Side chains at the interface of a minibinder and a bacterial peptidase

The target is a peptidase from Lactobacillales, or possibly one domain of it. Its binding site takes in a long loop near the N-terminus, the helical turns and loops that follow, and several strands.

Target sequence: MSKKLMIQKETSISLNDSETINLASLRFDLKQFKLPQRFVVAKSDIQMRMEREQNHVGERVETGLMTLTFKVYDRAFVELVLNNGGTELGSPITIVVEHQEELPILDNYEDGELIPIRFNGLNIYPRKIQKKSFVGEGQPMIDTWQFAALKISADSYQLGEVNEPNTPAK

The starting design is a 72-residue minibinder with four helices: SMSFEEQFYELVDLLLEKFKGHKEAVEFTRLVLNLLKQGLVDPRGAFEIIRDVLGKHSPELKELIDEILKNN

Modelled complex:
Amino acid sequence: MSKKLMIQKETSISLNDSETINLASLRFDLKQFKLPQRFVVAKSDIQMRMEREQNHVGERVETGLMTLTFKVYDRAFVELVLNNGGTELGSPITIVVEHQEELPILDNYEDGELIPIRFNGLNIYPRKIQKKSFVGEGQPMIDTWQFAALKISADSYQLGEVNEPNTPAK
Amino acid sequence: SMSFEEQFYELVDLLLEKFKGHKEAVEFTRLVLNLLKQGLVDPRGAFEIIRDVLGKHSPELKELIDEILKNN
């Protein structure tokens, strides 16, 4: 028997006040997402940049803190693929860890070695991204900002021999 | 009959029409649709996310989604 359609043309809904929907401050419940419990990362997929801020005279100066960006893979899926002679590791997930005082020690890892990694305080939220927008023939494309992507961040990470799953932000 | 996922697409169409004057609501609706299409959430998660965020500001929407979830 067919289920009754609940959404109809005459369905009456309204939104009380859209200004109370602050996308910039929205944080998702991690339980609603299908994220892998455990990750691996190659050394070459760890990017590092020095954080900067403007001082009182408008100059950009280094803060002594680092932002780390990890392109990670689902550890369970990768192990399944490699154990069966495959080479396709799936699509990576980008996780950003800001405000780190120290860089990871990577000297003892080989290029291409998949290193276990665990994140603490995972947080998922909407972010603005720049998109190239066509403005006319013969004109350069311009950058526009839209809430069209997801940012995944963490408070900290552990690299190497980790067996515990990732933890969500509080 | 409509599948559970198809019911979510119908919800998106309704929200885009009814909330077309509310930029953040439209952007959020499209964001959740993209999450579903990318496989980051399943249809139940997509309905629940819309209910939890937009339903705070629309009791009628919350009731509609709750009924859909009850029947699926």

Nothing here is measured: the structures are predicted, and every binding outcome is inferred from them. Each mutant is built on, and compared with, the best design so far, called the baseline. Edits always refer to the binder, and target residues are marked as such.

1. I49N puts a polar amide in helix 3, where the isoleucine rests against target F28, Q32 and F33. Judged against the baseline, the edit confers greatly diminished predicted binding and is dropped. The mutant cannot be placed on the target with any confidence, so its contacts are unknown. Asparagine is probably a poor partner for two aromatic rings, which offer little to replace its hydrogen bonds with water.

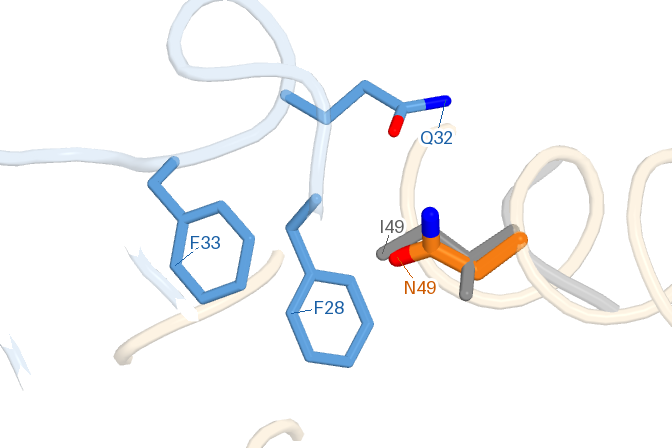
I49N laid onto the baseline's pose beside target F28, Q32 and F33, with the old side chain in gray, the new one in orange and target residues in blue. Here and below, any dashes link polar atoms that lie close in one sampled model; the text follows the consensus of the predictions, so the two can differ.

2. S1N changes the binder's first residue, which lies against target S2. The binder is predicted to bind about as before, and the baseline stays. N1 only grazes target M1 and K4, and binder N71 loses a backbone hydrogen bond to target K3. Chain ends are often mobile, which may explain why these contacts matter little.

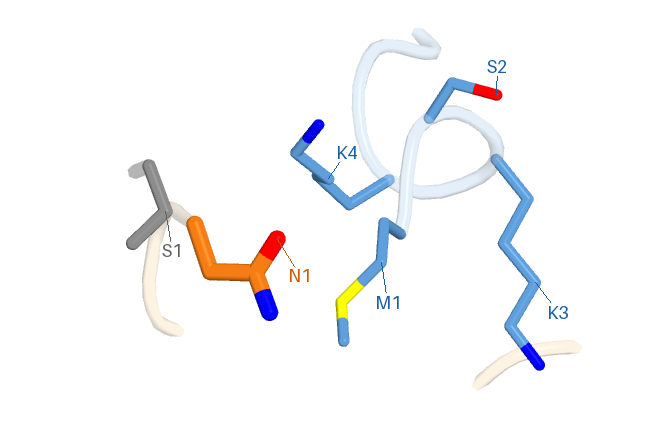
S1N with target M1, S2, K3 and K4.

3. L14Q replaces a helix 1 leucine that touches target I7, T11 and I13. With this edit, the modelled binder appears to bind about as tightly, so L14 stays. Glutamine keeps only the contact with target I7. Its methylene groups may supply enough of the packing that this position needs.

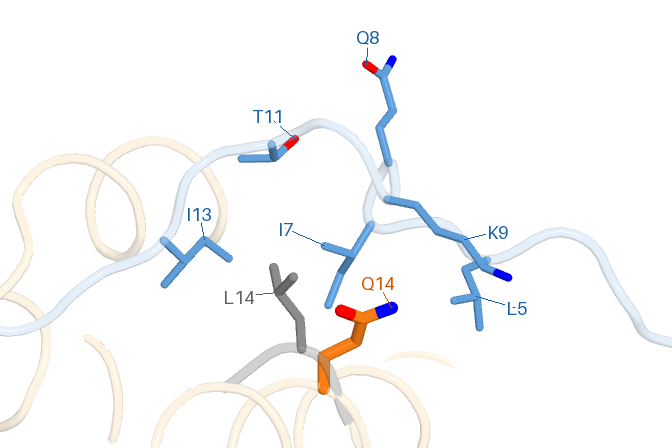
L14Q with nearby target residues, including I7, T11 and I13.

4. E10L removes a charge from helix 1, where the glutamate just brushes target I7. Once it is introduced, the design becomes a tighter binder in the prediction, and this mutant is the new baseline. L10 settles against target I7 as binder L11 loses that contact. Farther off, binder K23 gains a hydrogen bond to the backbone of target W145. The likely reason for the improvement is that leucine suits an isoleucine neighbour better than a carboxylate does.

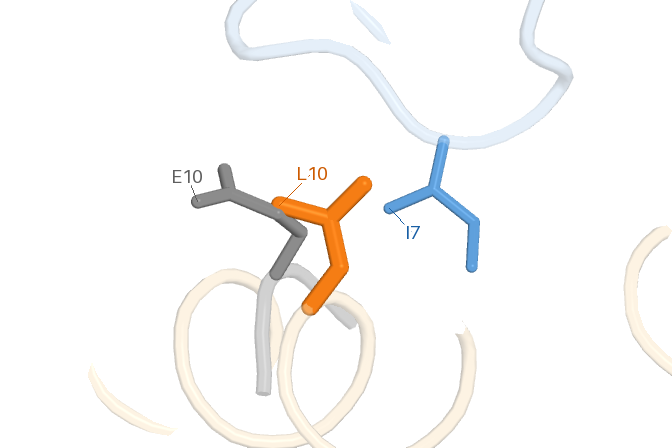
E10L with target I7.

5. F19R puts a positive charge in helix 1, in place of a ring lying along target I13, S14 and L15. Against the baseline, computed binding is sharply diminished, and F19 is retained. Arginine makes only glancing contact with target L15 and D17, and binder K18 loses its contact with target I13. This stretch of loop seems to need a broad nonpolar face to lie against.

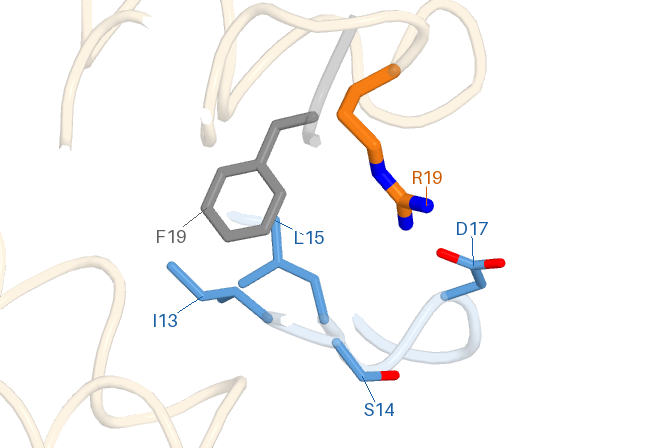
F19R with target I13, S14, L15 and D17.

6. L40Q alters the loop after helix 2, where leucine leans on target F33 and shares a backbone hydrogen bond with target K34. The binder is now expected to bind far less readily, so the edit is discarded. The backbone bond survives, but the packing against target F33 does not. That suggests the nonpolar side chain matters in its own right.

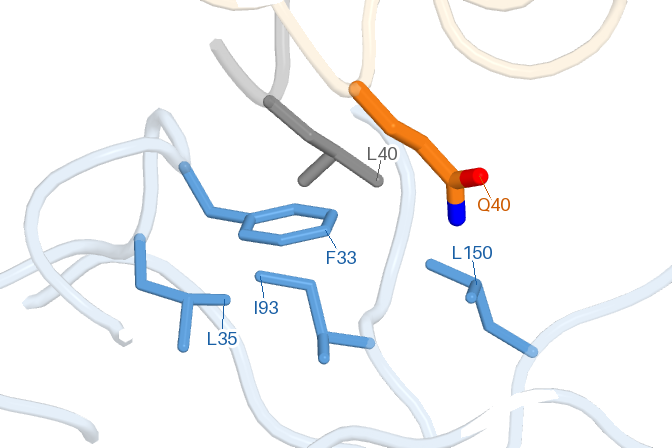
L40Q with target F33, L35, I93 and L150.

7. D42N swaps an aspartate in the same loop, in contact with target K34, for its neutral counterpart. With this edit, the binder appears to bind much less tightly in the model, and D42 stays. Asparagine hardly reaches the lysine, and binder K23 and E27 lose their hydrogen bonds to the backbone of target W145 and F147. Since side-chain size is almost unchanged, lost charge attraction is the likely cause.

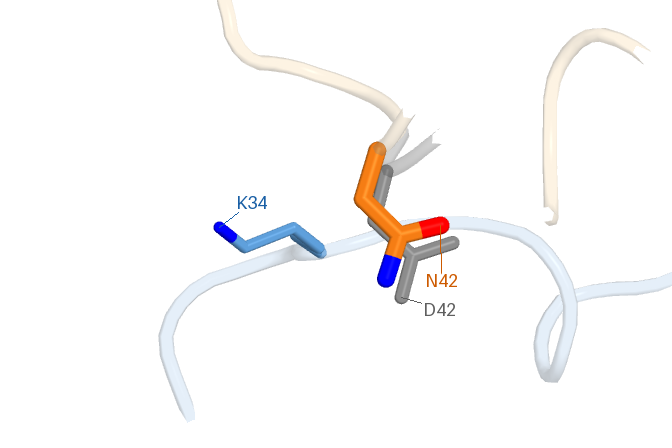
D42N with target K34.

8. L35A shortens a helix 2 side chain that touches target F33 and L150. Once it is introduced, the design is predicted to be a tighter binder, and the edit joins E10L in the baseline. Alanine only skims target L150, but binder L31 now packs against that residue. Removing bulk may let the helix seat more comfortably, even at the cost of direct contact.

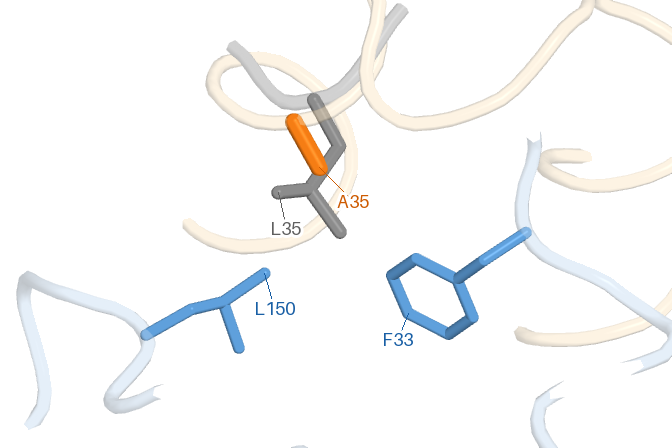
L35A with target F33 and L150.

9. H57N edits the end of helix 3. The histidine touches target E19 and I21, hydrogen-bonds to the former, and pairs its backbone with that of target N16. Judged against the baseline, the edit confers no real change in predicted binding and is not kept. Asparagine preserves the backbone bond and lies against target L15 and E19. The main chain may count for more here than the ring.

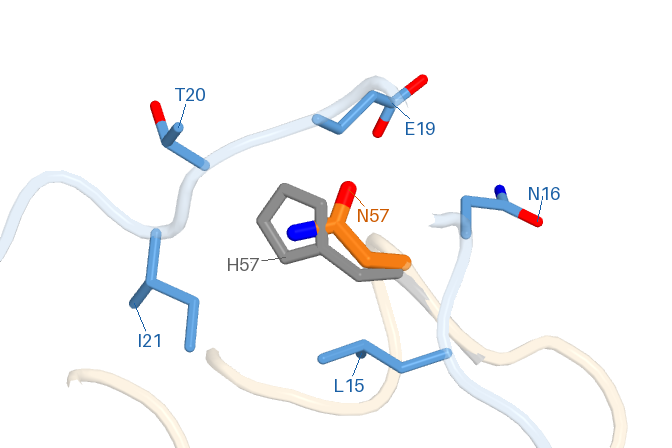
H57N with target L15, N16, E19, T20 and I21.

10. K23M replaces the helix 2 lysine that hydrogen-bonds to the backbone of target W145. The binder is now computed to bind less readily, so K23 remains. Methionine finds no lasting contact, and binder E27 also loses its bond to the backbone of target F147. Without a side-chain hydrogen-bond donor, this position probably cannot help hold the helix against the strand.

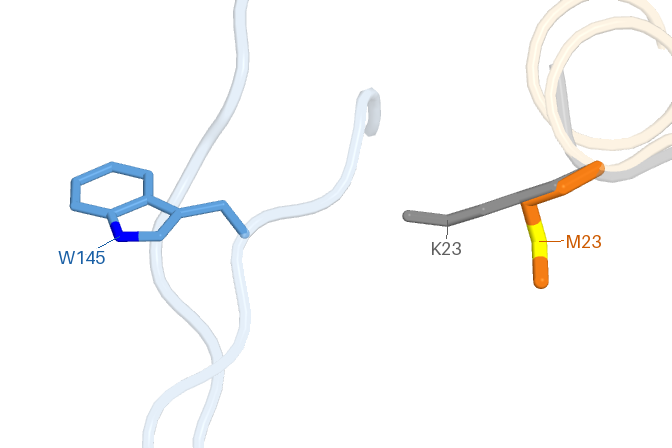
K23M with target W145.

11. A35S adds a hydroxyl to the alanine that lightly touches target L150. With serine, the modelled binder appears to bind less tightly, and alanine is kept. The contacts are essentially unchanged and do not explain the result. Taken with L35A, it suggests a preference for a side chain that is both small and nonpolar; serine is also a poorer helix former.

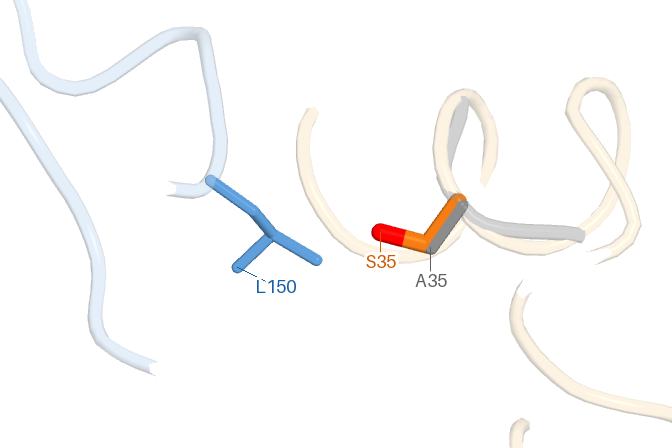
A35S with target L150.

12. D52E lengthens the helix 3 aspartate that hydrogen-bonds to target Q32. Once it is introduced, the design becomes a weaker binder by prediction, and the baseline stands. Glutamate still bonds to target Q32, and binder S58 gains a contact with target L15, so the contacts give no clear reason. A longer, more flexible side chain may cost more to hold in place.

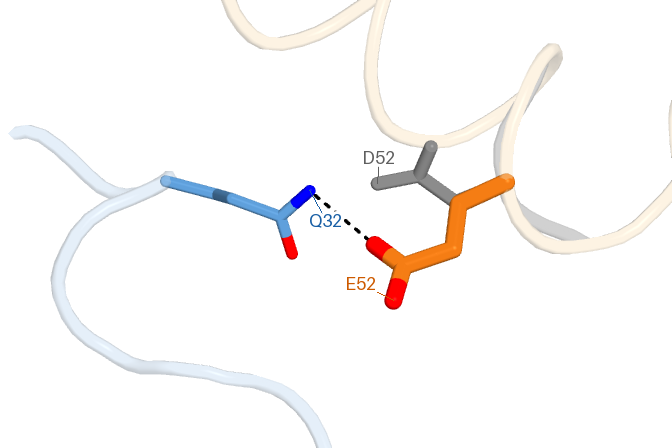
D52E with target Q32.

13. E67L replaces a helix 4 glutamate resting on target M6. Compared with the baseline, predicted binding is about the same, and E67 stays. Leucine also rests on target M6, now joined by binder N71, while binder L11 loses contact with target I7. The nonpolar stem of glutamate may already provide what this spot can use.

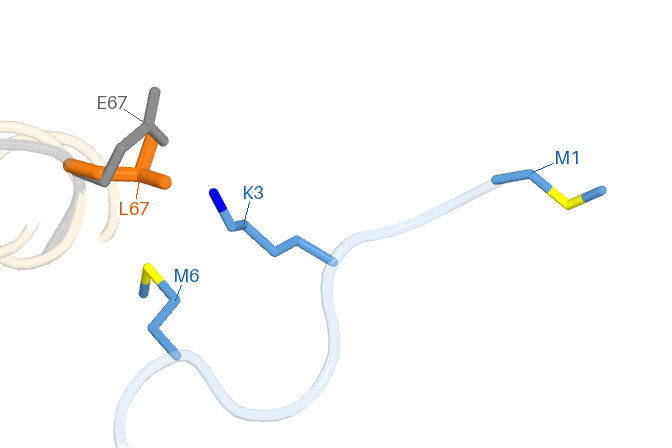
E67L with target M1, K3 and M6.

14. L40W enlarges the loop leucine, which in this baseline touches target F33 and I93 and bonds to the backbone of target K34. The binder is expected to bind much less readily, so leucine is retained. Tryptophan keeps the backbone bond and reaches target F33, L35, L150 and I152, but binder H22, E27 and H57 each lose an interaction. The large ring may push the binder out of register. Together with L40Q, this points to a nonpolar side chain of moderate size.

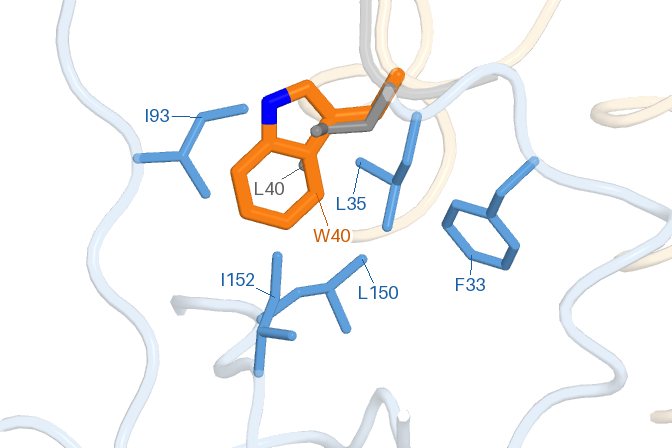
L40W with target F33, L35, I93, L150 and I152.

15. F28L trims a helix 2 phenylalanine that meets target L23, L26 and the target's own F28. With this edit, the binder appears to bind more tightly in the model, and the mutant becomes the baseline. Leucine keeps target L23 and F28, while binder L31 gains contact with target A148 and binder L54 with target I21. A smaller side chain plausibly lets its neighbours approach more closely.

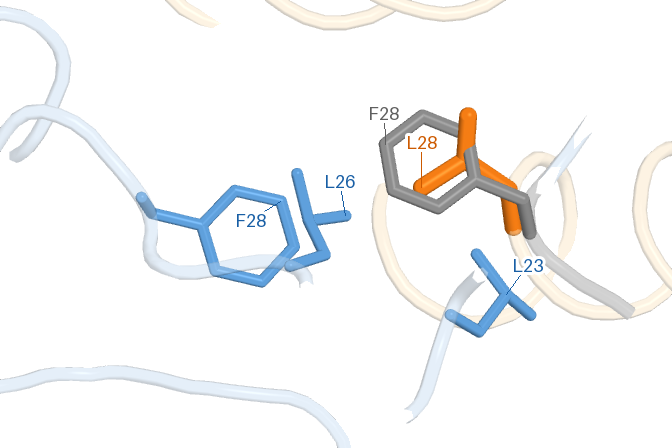
F28L with target L23, L26 and F28.

The best design overall is E10L+F28L+L35A. It is predicted to bind far better than the start, and its interface is modelled with confidence.

Final sequence: SMSFEEQFYLLVDLLLEKFKGHKEAVELTRLVLNALKQGLVDPRGAFEIIRDVLGKHSPELKELIDEILKNN

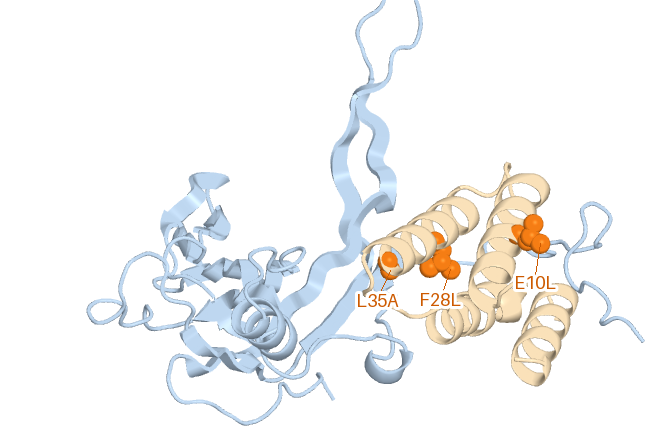
The whole final complex, with the target in pale blue, the binder in pale orange and the side chains of E10L+F28L+L35A as orange spheres.

For this target, the predictions favor a nonpolar interface carried by binder F19 on target I13 to L15, binder L40 on target F33, and binder I49 on target F28 and F33. Leucine at binder position 10 adds packing on target I7. Along helix 2 they favor modest size, with leucine at 28 and alanine at 35 flanking L31 as it lies across the target's strands.

The preferred polar residues are specific: binder D42 beside target K34, binder K23 bonding to the backbone of target W145, and the short binder D52 at target Q32. Binder positions 1, 14, 57 and 67 each tolerate the one substitution tried. The predictions argue against polar replacements at binder positions 19, 35, 40 and 49, removing the charge at 23 or 42, and extra bulk at 28, 35, 40 or 52, even when the larger side chain touches more of the target.